# Fitting a nanobody to a Clostridium DUF3783 protein

The surface this nanobody covers on its target, a DUF3783 domain-containing protein from Clostridium, spans a hydrophobic strand, an adjoining loop and helices bearing acidic and aromatic side chains. All structures and binding effects here are predictions, not experimental findings.

Target sequence: MLLQNNKAILSYSLNDEEKNNISEILNYNCKVVEQSMGKMKIKDILNGLKLEVINSHIPKEKVILFNNFEDEELKKTINLIKSVIQPAPIFAIVTETSIDWTFEHLLEHLIEEREWYRNHSR

Starting nanobody: EVQLVESGGGLVQPGGSLRLSCAASGFTFSGAFMSWVRQAPGKGLEWVATISPDSSRTDYVDSVQGRFTISRDNAKKSLYLQMNSLRAEDTAVYYCAREPFLLVGVGPSEEKRGQGTLVTVSS

Computed backbone of the complex, before any changes:
């Protein structure tokens, strides 16, 4: 059984120029998550399934998710993406916990974390 | 090295209560979102609850809302889960975990969890 060992990058809410810039600088085509896929589990999106649910109203936040990246490569990749996308999207990893969440559930948590950090001094 | 050690599990009757504890070390505990996750026999991991670094935000899976309370003591680097009105379906190994976090914000870059503590709810 594969345990989601394949490296992958998921993107959400990027425009065509941003997607092209990432593809060029990384030499890699991200798997695109559409707004209609919000109720799909992350594992199913990574496996290439597309199930659209009418009336999925999730925020259009720019998100990039990484699956199965080593920490050093992850840091390098994030820096490359930041060089071609401004303002920076939400960056996150897929974990053993989040891989079974729906995309909308994960997005909600990521937005809550970001808002918490924005409201507290660094 | 990050370490998370869960304790407080045991056998309890339906309707009973337990309090789980998690001792944390090897990272800045007071800056991390923390979670409890659980794994019932033969099932995958299920997220249970999350708490913000300053305890100002908590969130729960629907099945435990109103029965479980997540809390933390940053001075003791400890995370807690108060479980009330326990049901047979709460039977699981419970793990203390750092959340999947924003990679460019404050917090660790990877999820880590301990070895778990077994909770059995049975007559």
């Amino acid at each position: 059984m594969l345990l989601q060992n394949n490296k992958a990058i998921l993107s959400y809410s990027l425009n065509d120029e941003e997607k092209n810039n990432i593809s060029e600088i990384l030499n890699y085509n991200c798997k695109v998550v559409e707004q209609s896929m919000g109720k799909m589990k992350i594992k199913d999106i990574l496996n290439g399934l597309k199930l659209e649910v009418i009336n999925s109203h999730i925020p259009k936040e720019k998100v990039i998710l990484f699956n199965n990246f080593e920490d050093e490569e992850l840091k390098k990749t994030i820096n490359l993406i930041k060089s071609v996308i401004q303002p920076a999207p939400i960056f996150a990893i897929v974990t053993e916990t989040s891989i079974d969440w729906t995309f909308e559930h994960l997005l909600e948590h990521l937005i809550e974390e970001r808002e918490w950090y924005r409201n507290h001094s660094r | 090295e990050v370490q998370l050690v869960e304790s407080g599990g045991g056998l309890v009757q339906p309707g009973g209560s337990l309090r789980l504890s998690c001792a944390a070390s090897g990272f800045t505990f007071s800056g991390a979102f923390m979670s409890w996750v659980r794994q019932a026999p033969g099932k995958g991991l299920e997220w249970v609850a999350t708490i913000s670094p300053d305890s100002s935000r908590t969130d729960y899976v629907d099945s435990v809302q109103g029965r479980f309370t997540i809390s933390r003591d940053n001075a003791k680097k400890s995370l807690y889960l108060q479980m009330n009105s326990l049901r047979a379906e709460d039977t699981a190994v419970y793990y203390c975990a750092r959340e999947p976090f924003l990679l460019v914000g404050v917090g660790p870059s990877e999820e880590k969890r301990g070895q778990g503590t077994l909770v059995t709810v049975s007559s």

Numbering is sequential along each chain, and residues belong to the nanobody unless marked as the target's. CDR1, CDR2 and CDR3 are the nanobody's binding loops. Each round alters the current lead, initially the starting nanobody.

## Proline in place of Val104

What does stiffening CDR3 here do? The variant is predicted to bind worse and is dropped. Val104 has no lasting target contact and the variant cannot be placed reliably, so contacts do not explain the loss.

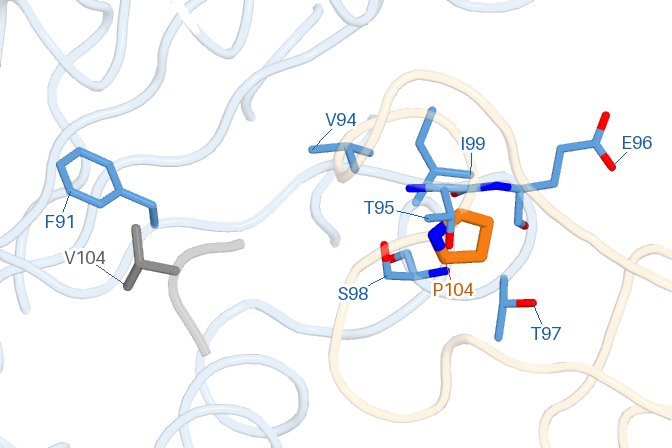
Proline (orange) in place of Val104 (gray), overlaid on the earlier pose, with target Phe91, Thr95 and Glu96 in blue. Throughout, dashed lines are the polar contacts of just the one model drawn; the text goes by what most predictions agree on, which may be fewer bonds.

## Leucine in place of Pro100

Does a larger side chain suit this CDR3 position? A weaker binder is expected, so proline stays. Pro100 rests against target Thr95, while leucine's placement is uncertain. The proline ring may help shape the loop.

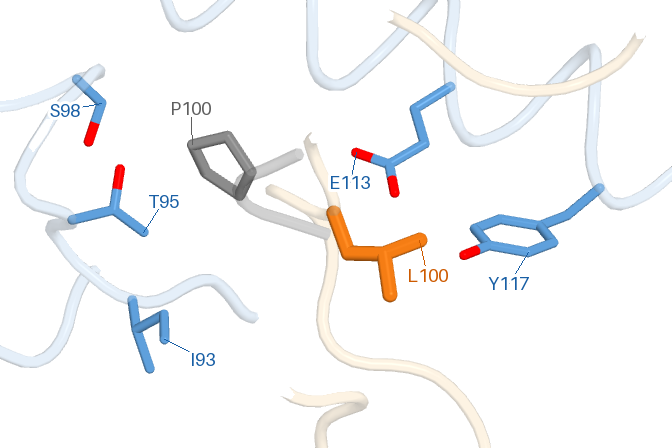
Leucine in place of Pro100, with target Ile93, Thr95 and Ser98.

## Isoleucine in place of Thr50

How does a more hydrophobic CDR2 residue fare? It is predicted to bind worse, and the current lead stands. Thr50 grazes target His109, and the variant has no dependable pose. Added bulk or the missing hydroxyl could be responsible.

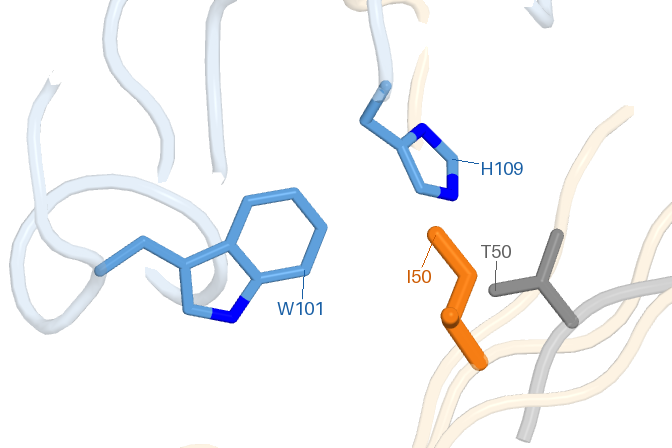
Isoleucine in place of Thr50, with target Trp101 and His109.

## Leucine in place of Pro53

What follows from exchanging this CDR2 proline? The result is expected to be a weaker binder and is set aside. Pro53 lies against target Trp116, and proline rings often pair well with aromatic faces. Leucine's contacts remain unresolved.

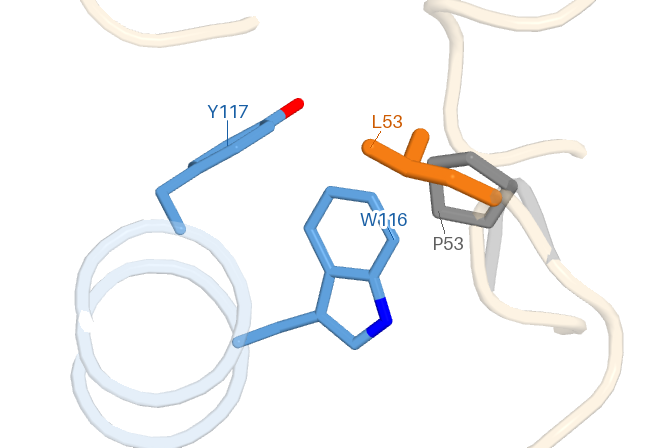
Leucine in place of Pro53, overlaid on the earlier pose, with target Trp116 and Tyr117.

## Aspartate in place of Phe33, methionine in place of Ser52, tyrosine in place of Arg57

How do these CDR1 and CDR2 substitutions combine? The variant is predicted to bind worse and is discarded. Phe33 meets target Glu113 and Trp116, Ser52 has no regular partner, and Arg57 brushes target Glu112. The new pose is uncertain, but a more negative binder may suit this acidic helix poorly.

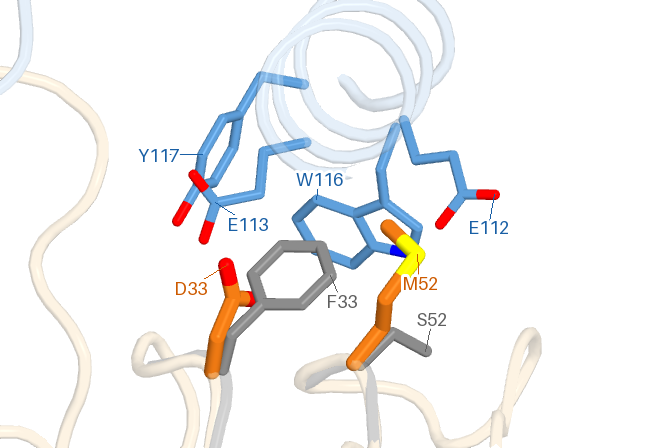
Aspartate in place of Phe33 and methionine in place of Ser52, overlaid on the earlier pose, with target Glu112, Glu113 and Trp116.

## Threonine in place of Ser52, arginine in place of Asp54, tyrosine in place of Phe101, isoleucine in place of Val106

What happens when CDR2 and CDR3 change together? A weaker binder is expected, and nothing is kept. In the current lead, Asp54 hydrogen-bonds to target Trp116, Phe101 skims the surface, and Ser52 and Val106 lack steady partners. Losing that bond could matter, though no trustworthy pose shows it.

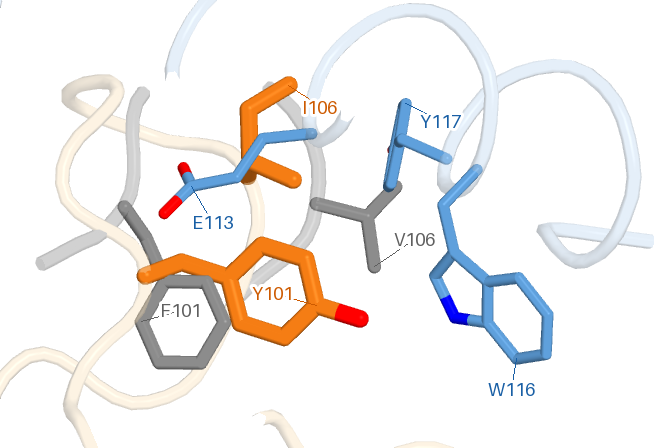
Tyrosine in place of Phe101 and isoleucine in place of Val106, with target Glu113, Trp116 and Tyr117.

## Tyrosine in place of Phe33, arginine in place of Phe101, proline in place of Val104, tyrosine in place of Glu111

What comes of reworking CDR1 and CDR3? This design is predicted to bind better and becomes the current lead. Tyr33 keeps target Glu113 and trades target Trp116 for His109. Arg101 reaches target Tyr117, and Pro104 has no steady contact. Tyr111 lies against target Thr95 and Glu96, giving up glutamate's hydrogen bond to target Thr97.

The pose shifts too: Arg57 forms a salt bridge with target Glu108 and framework Trp47 gains a backbone hydrogen bond to target Asp100, while Asp54 and Leu103 lose hydrogen bonds. A more positive binder may complement the acidic surface, but no single substitution can take the credit.

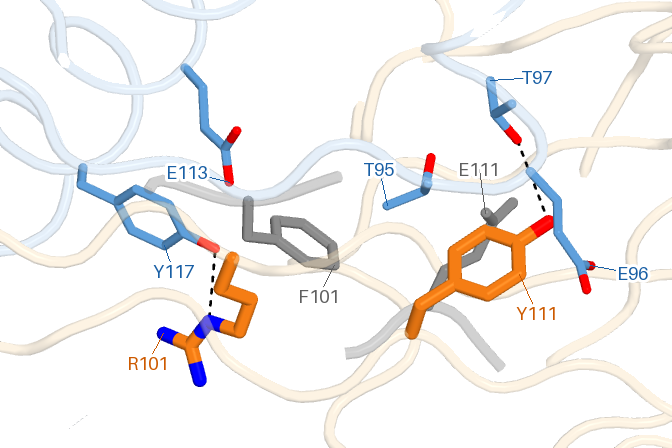
Arginine in place of Phe101 and tyrosine in place of Glu111, with target Thr95, Glu96 and Tyr117.

## Phenylalanine in place of Tyr33, valine in place of Thr50, leucine in place of Pro53

Do more hydrophobic CDR1 and CDR2 loops suit the site? The variant is predicted to bind far worse and is dropped. Tyr33 contacts target His109 and Glu113, Thr50 grazes target Thr97 and Trp101, and Pro53 meets target Trp116. Their replacements cannot be located confidently, though Leu53 is also unfavorable alone in the starting design.

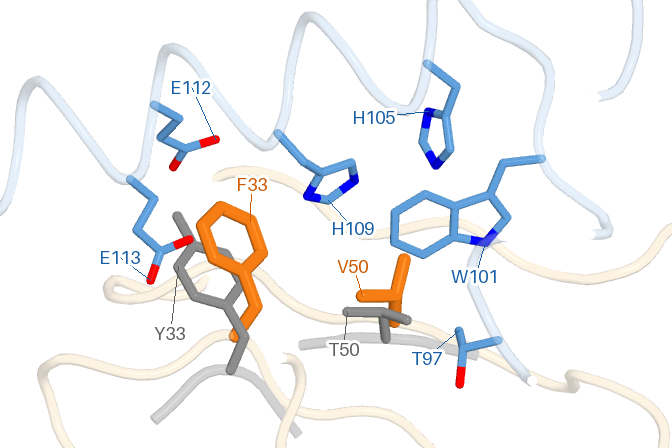
Phenylalanine in place of Tyr33 and valine in place of Thr50, with target Trp101, His109 and Glu113.

## Asparagine in place of Ser30 and Leu102, threonine in place of Gly105, histidine in place of Tyr111

How do these polar residues fare in CDR1 and CDR3? A far weaker binder is expected, so the current lead holds. Ser30 only brushes the target, but Tyr111 covers the target loop, Leu102 nestles among target Ile90, Leu110, Glu113 and Arg114, and Gly105 makes a backbone hydrogen bond to target Lys82. With no reliable new pose, lost hydrophobic packing is only a plausible cause.

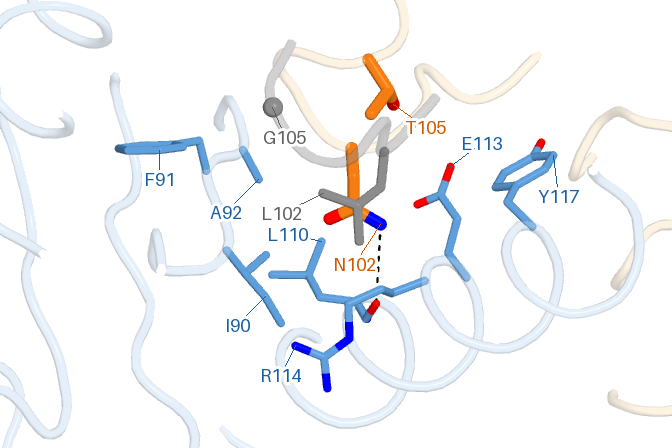
Asparagine in place of Leu102 and threonine in place of Gly105, with target Ile90, Leu110 and Glu113.

## Valine in place of Thr50, asparagine in place of Asp59 and Tyr111, aspartate in place of Gly105

What does this CDR2 and CDR3 combination do? It is predicted to bind much worse and is not kept. Beyond Thr50's light touch, it puts at risk Asp59's packing with target His105, Gly105's bond to target Lys82 and Tyr111's contact with target Thr95 and Glu96. The modelled pose is too uncertain to say which matters.

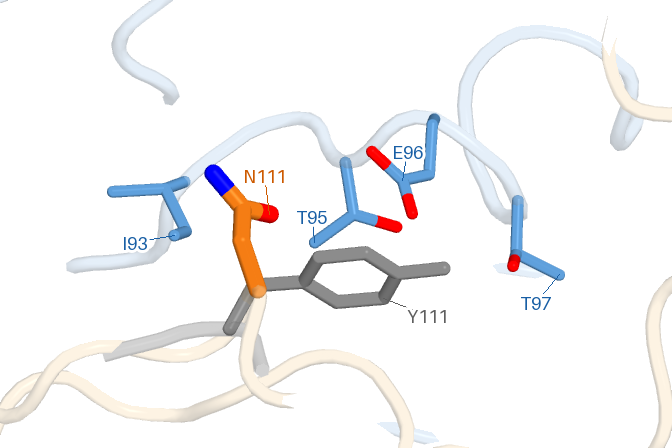
Asparagine in place of Tyr111, with target Thr95, Glu96 and Thr97.

## Threonine in place of Tyr33, methionine in place of Thr50 and Pro108, tyrosine in place of Glu99

What if all three loops change? The variant is expected to be a much weaker binder and is discarded. In the current lead, Glu99 hydrogen-bonds to target Thr97, Pro108 covers the target strand, and Tyr33 meets target His109 and Glu113. Any of these contacts could suffer, but the new arrangement is unresolved.

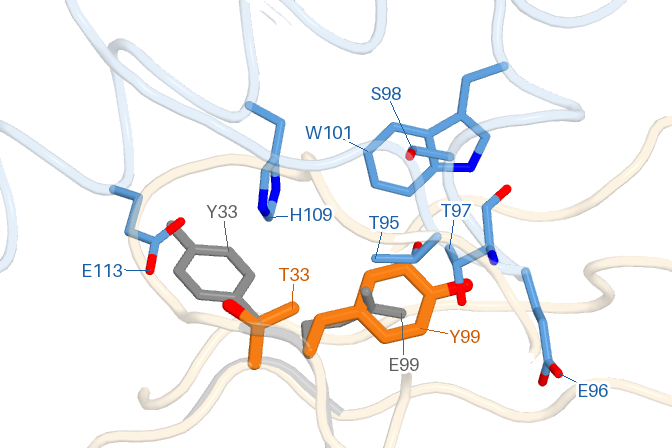
Tyrosine in place of Glu99 and threonine in place of Tyr33, overlaid on the earlier pose, with target Thr97, His109 and Glu113.

## Proline in place of Arg101

How does a compact ring compare with arginine in CDR3? This design is predicted to bind worse, leaving the current lead unchanged. Arg101 leans on target Tyr117, whereas Pro101 merely grazes target Glu113. Pro108 also loses target Phe91 and Ala92, suggesting that the effect spreads along the loop.

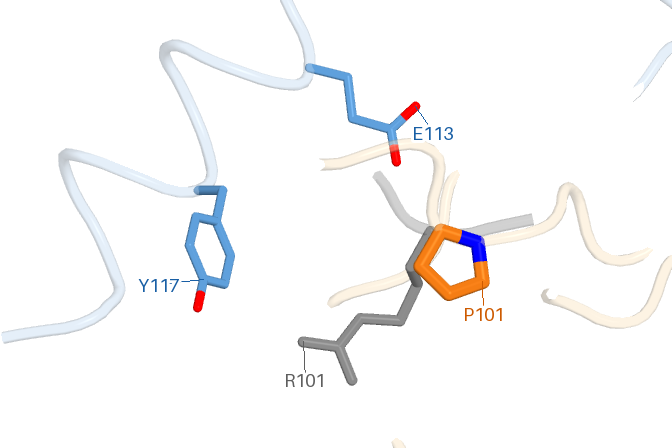
Proline in place of Arg101, with target Glu113 and Tyr117.

## Phenylalanine in place of Pro108

What does an aromatic ring do at this CDR3 position? A stronger binder is expected, and it becomes the current lead. Where proline covers target Phe91, Ala92 and Ile93, phenylalanine meets target Asp71. Leu102 exchanges target Ile90 and Glu113 for target Leu74, Phe91 and Ala92, so the benefit may come partly from rearranged hydrophobic packing.

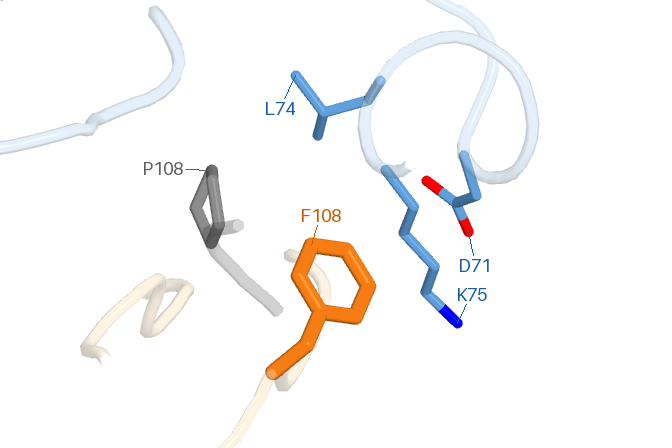
Phenylalanine in place of Pro108, with the old binder overlaid on the new pose beside target Asp71, Leu74 and Lys75.

## Proline in place of Arg101, asparagine in place of Leu103, tyrosine in place of Val106

How do these CDR3 substitutions act together? The design is predicted to bind far better and takes over as the current lead. All three old residues contact target Tyr117. Pro101 keeps that contact, Tyr106 spans target Glu113, Arg114 and Tyr117, and Asn103 meets target Phe91 and makes a backbone hydrogen bond to target Glu113.

Leu102 loses target Leu74 but pairs backbone to backbone with target Ile93, and Glu99 gains a hydrogen bond to target Thr95. The loop may fit better as a whole. Pro101, unfavorable alone in an earlier lead, cannot be judged apart from its neighbors.

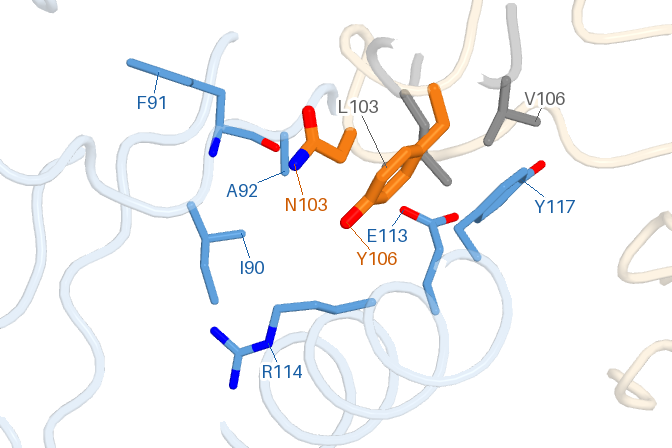
Asparagine in place of Leu103 and tyrosine in place of Val106, with the old binder overlaid on the new pose beside target Phe91, Glu113, Arg114 and Tyr117.

## Isoleucine in place of Pro53, leucine in place of Tyr106, asparagine in place of Tyr111

What follows from exchanging these rings in CDR2 and CDR3? A far weaker binder is expected, and the current lead stays. Ile53 retains target Trp116, but Leu106 loses target Arg114, and Asn111 only brushes target Glu96, leaving target Thr95 and Thr97. Trp47 and Asp54 also shed contacts, although Tyr33 gains a hydrogen bond to target Glu112. The smaller side chains probably cover less surface than the tyrosines.

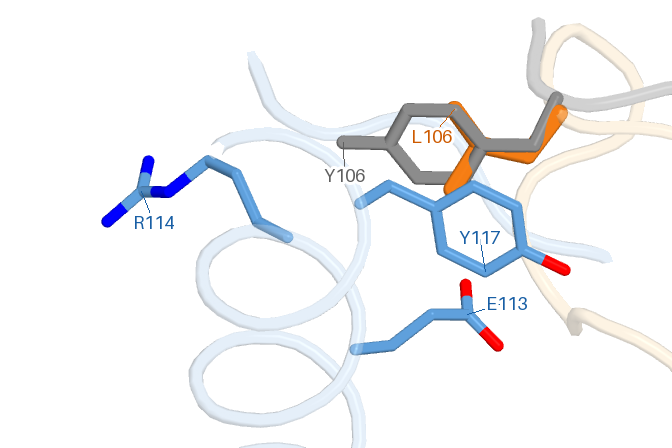
Leucine in place of Tyr106, with target Glu113, Arg114 and Tyr117.

## What this target wants from a binder

The best design comes from round 14 and is predicted to bind far better than the start. It carries Tyr33, Pro101, Asn103, Pro104, Tyr106, Phe108 and Tyr111.

Final nanobody: EVQLVESGGGLVQPGGSLRLSCAASGFTFSGAYMSWVRQAPGKGLEWVATISPDSSRTDYVDSVQGRFTISRDNAKKSLYLQMNSLRAEDTAVYYCAREPPLNPGYGFSEYKRGQGTLVTVSS

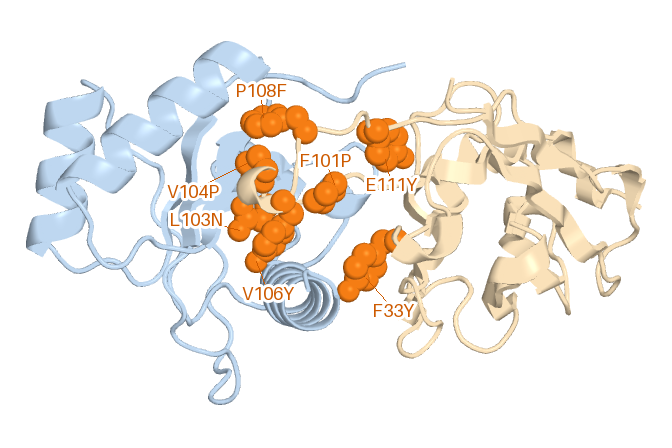
The final complex, with the target pale blue, the binder pale orange and side chains that differ from the start as orange spheres.

The predictions favor a CDR3 that joins hydrophobic packing to backbone hydrogen bonds, with Leu102, Asn103 and Pro104 along the target strand. They favor aromatic rings around it: Tyr106 against target Arg114 and Tyr117, Phe108 against target Asp71, Leu74 and Lys75, and Tyr111 joining Glu99 at target Thr95 and Thr97.

Elsewhere in the model, the rings of Tyr33, Trp47 and Pro53 meet target His109, Trp101 and Trp116 respectively. Positive side chains answer the acids, with Arg57 bridging target Glu108 and Glu112 and framework Arg113 pairing with target Glu96.

The predictions argue against leucine at binder positions 53 and 100 and isoleucine at 50. Less directly, they disfavor combinations that shrink Tyr106 or Tyr111 or make Leu102 polar. New CDR3 prolines are disfavored alone and appear in improved designs only alongside other substitutions.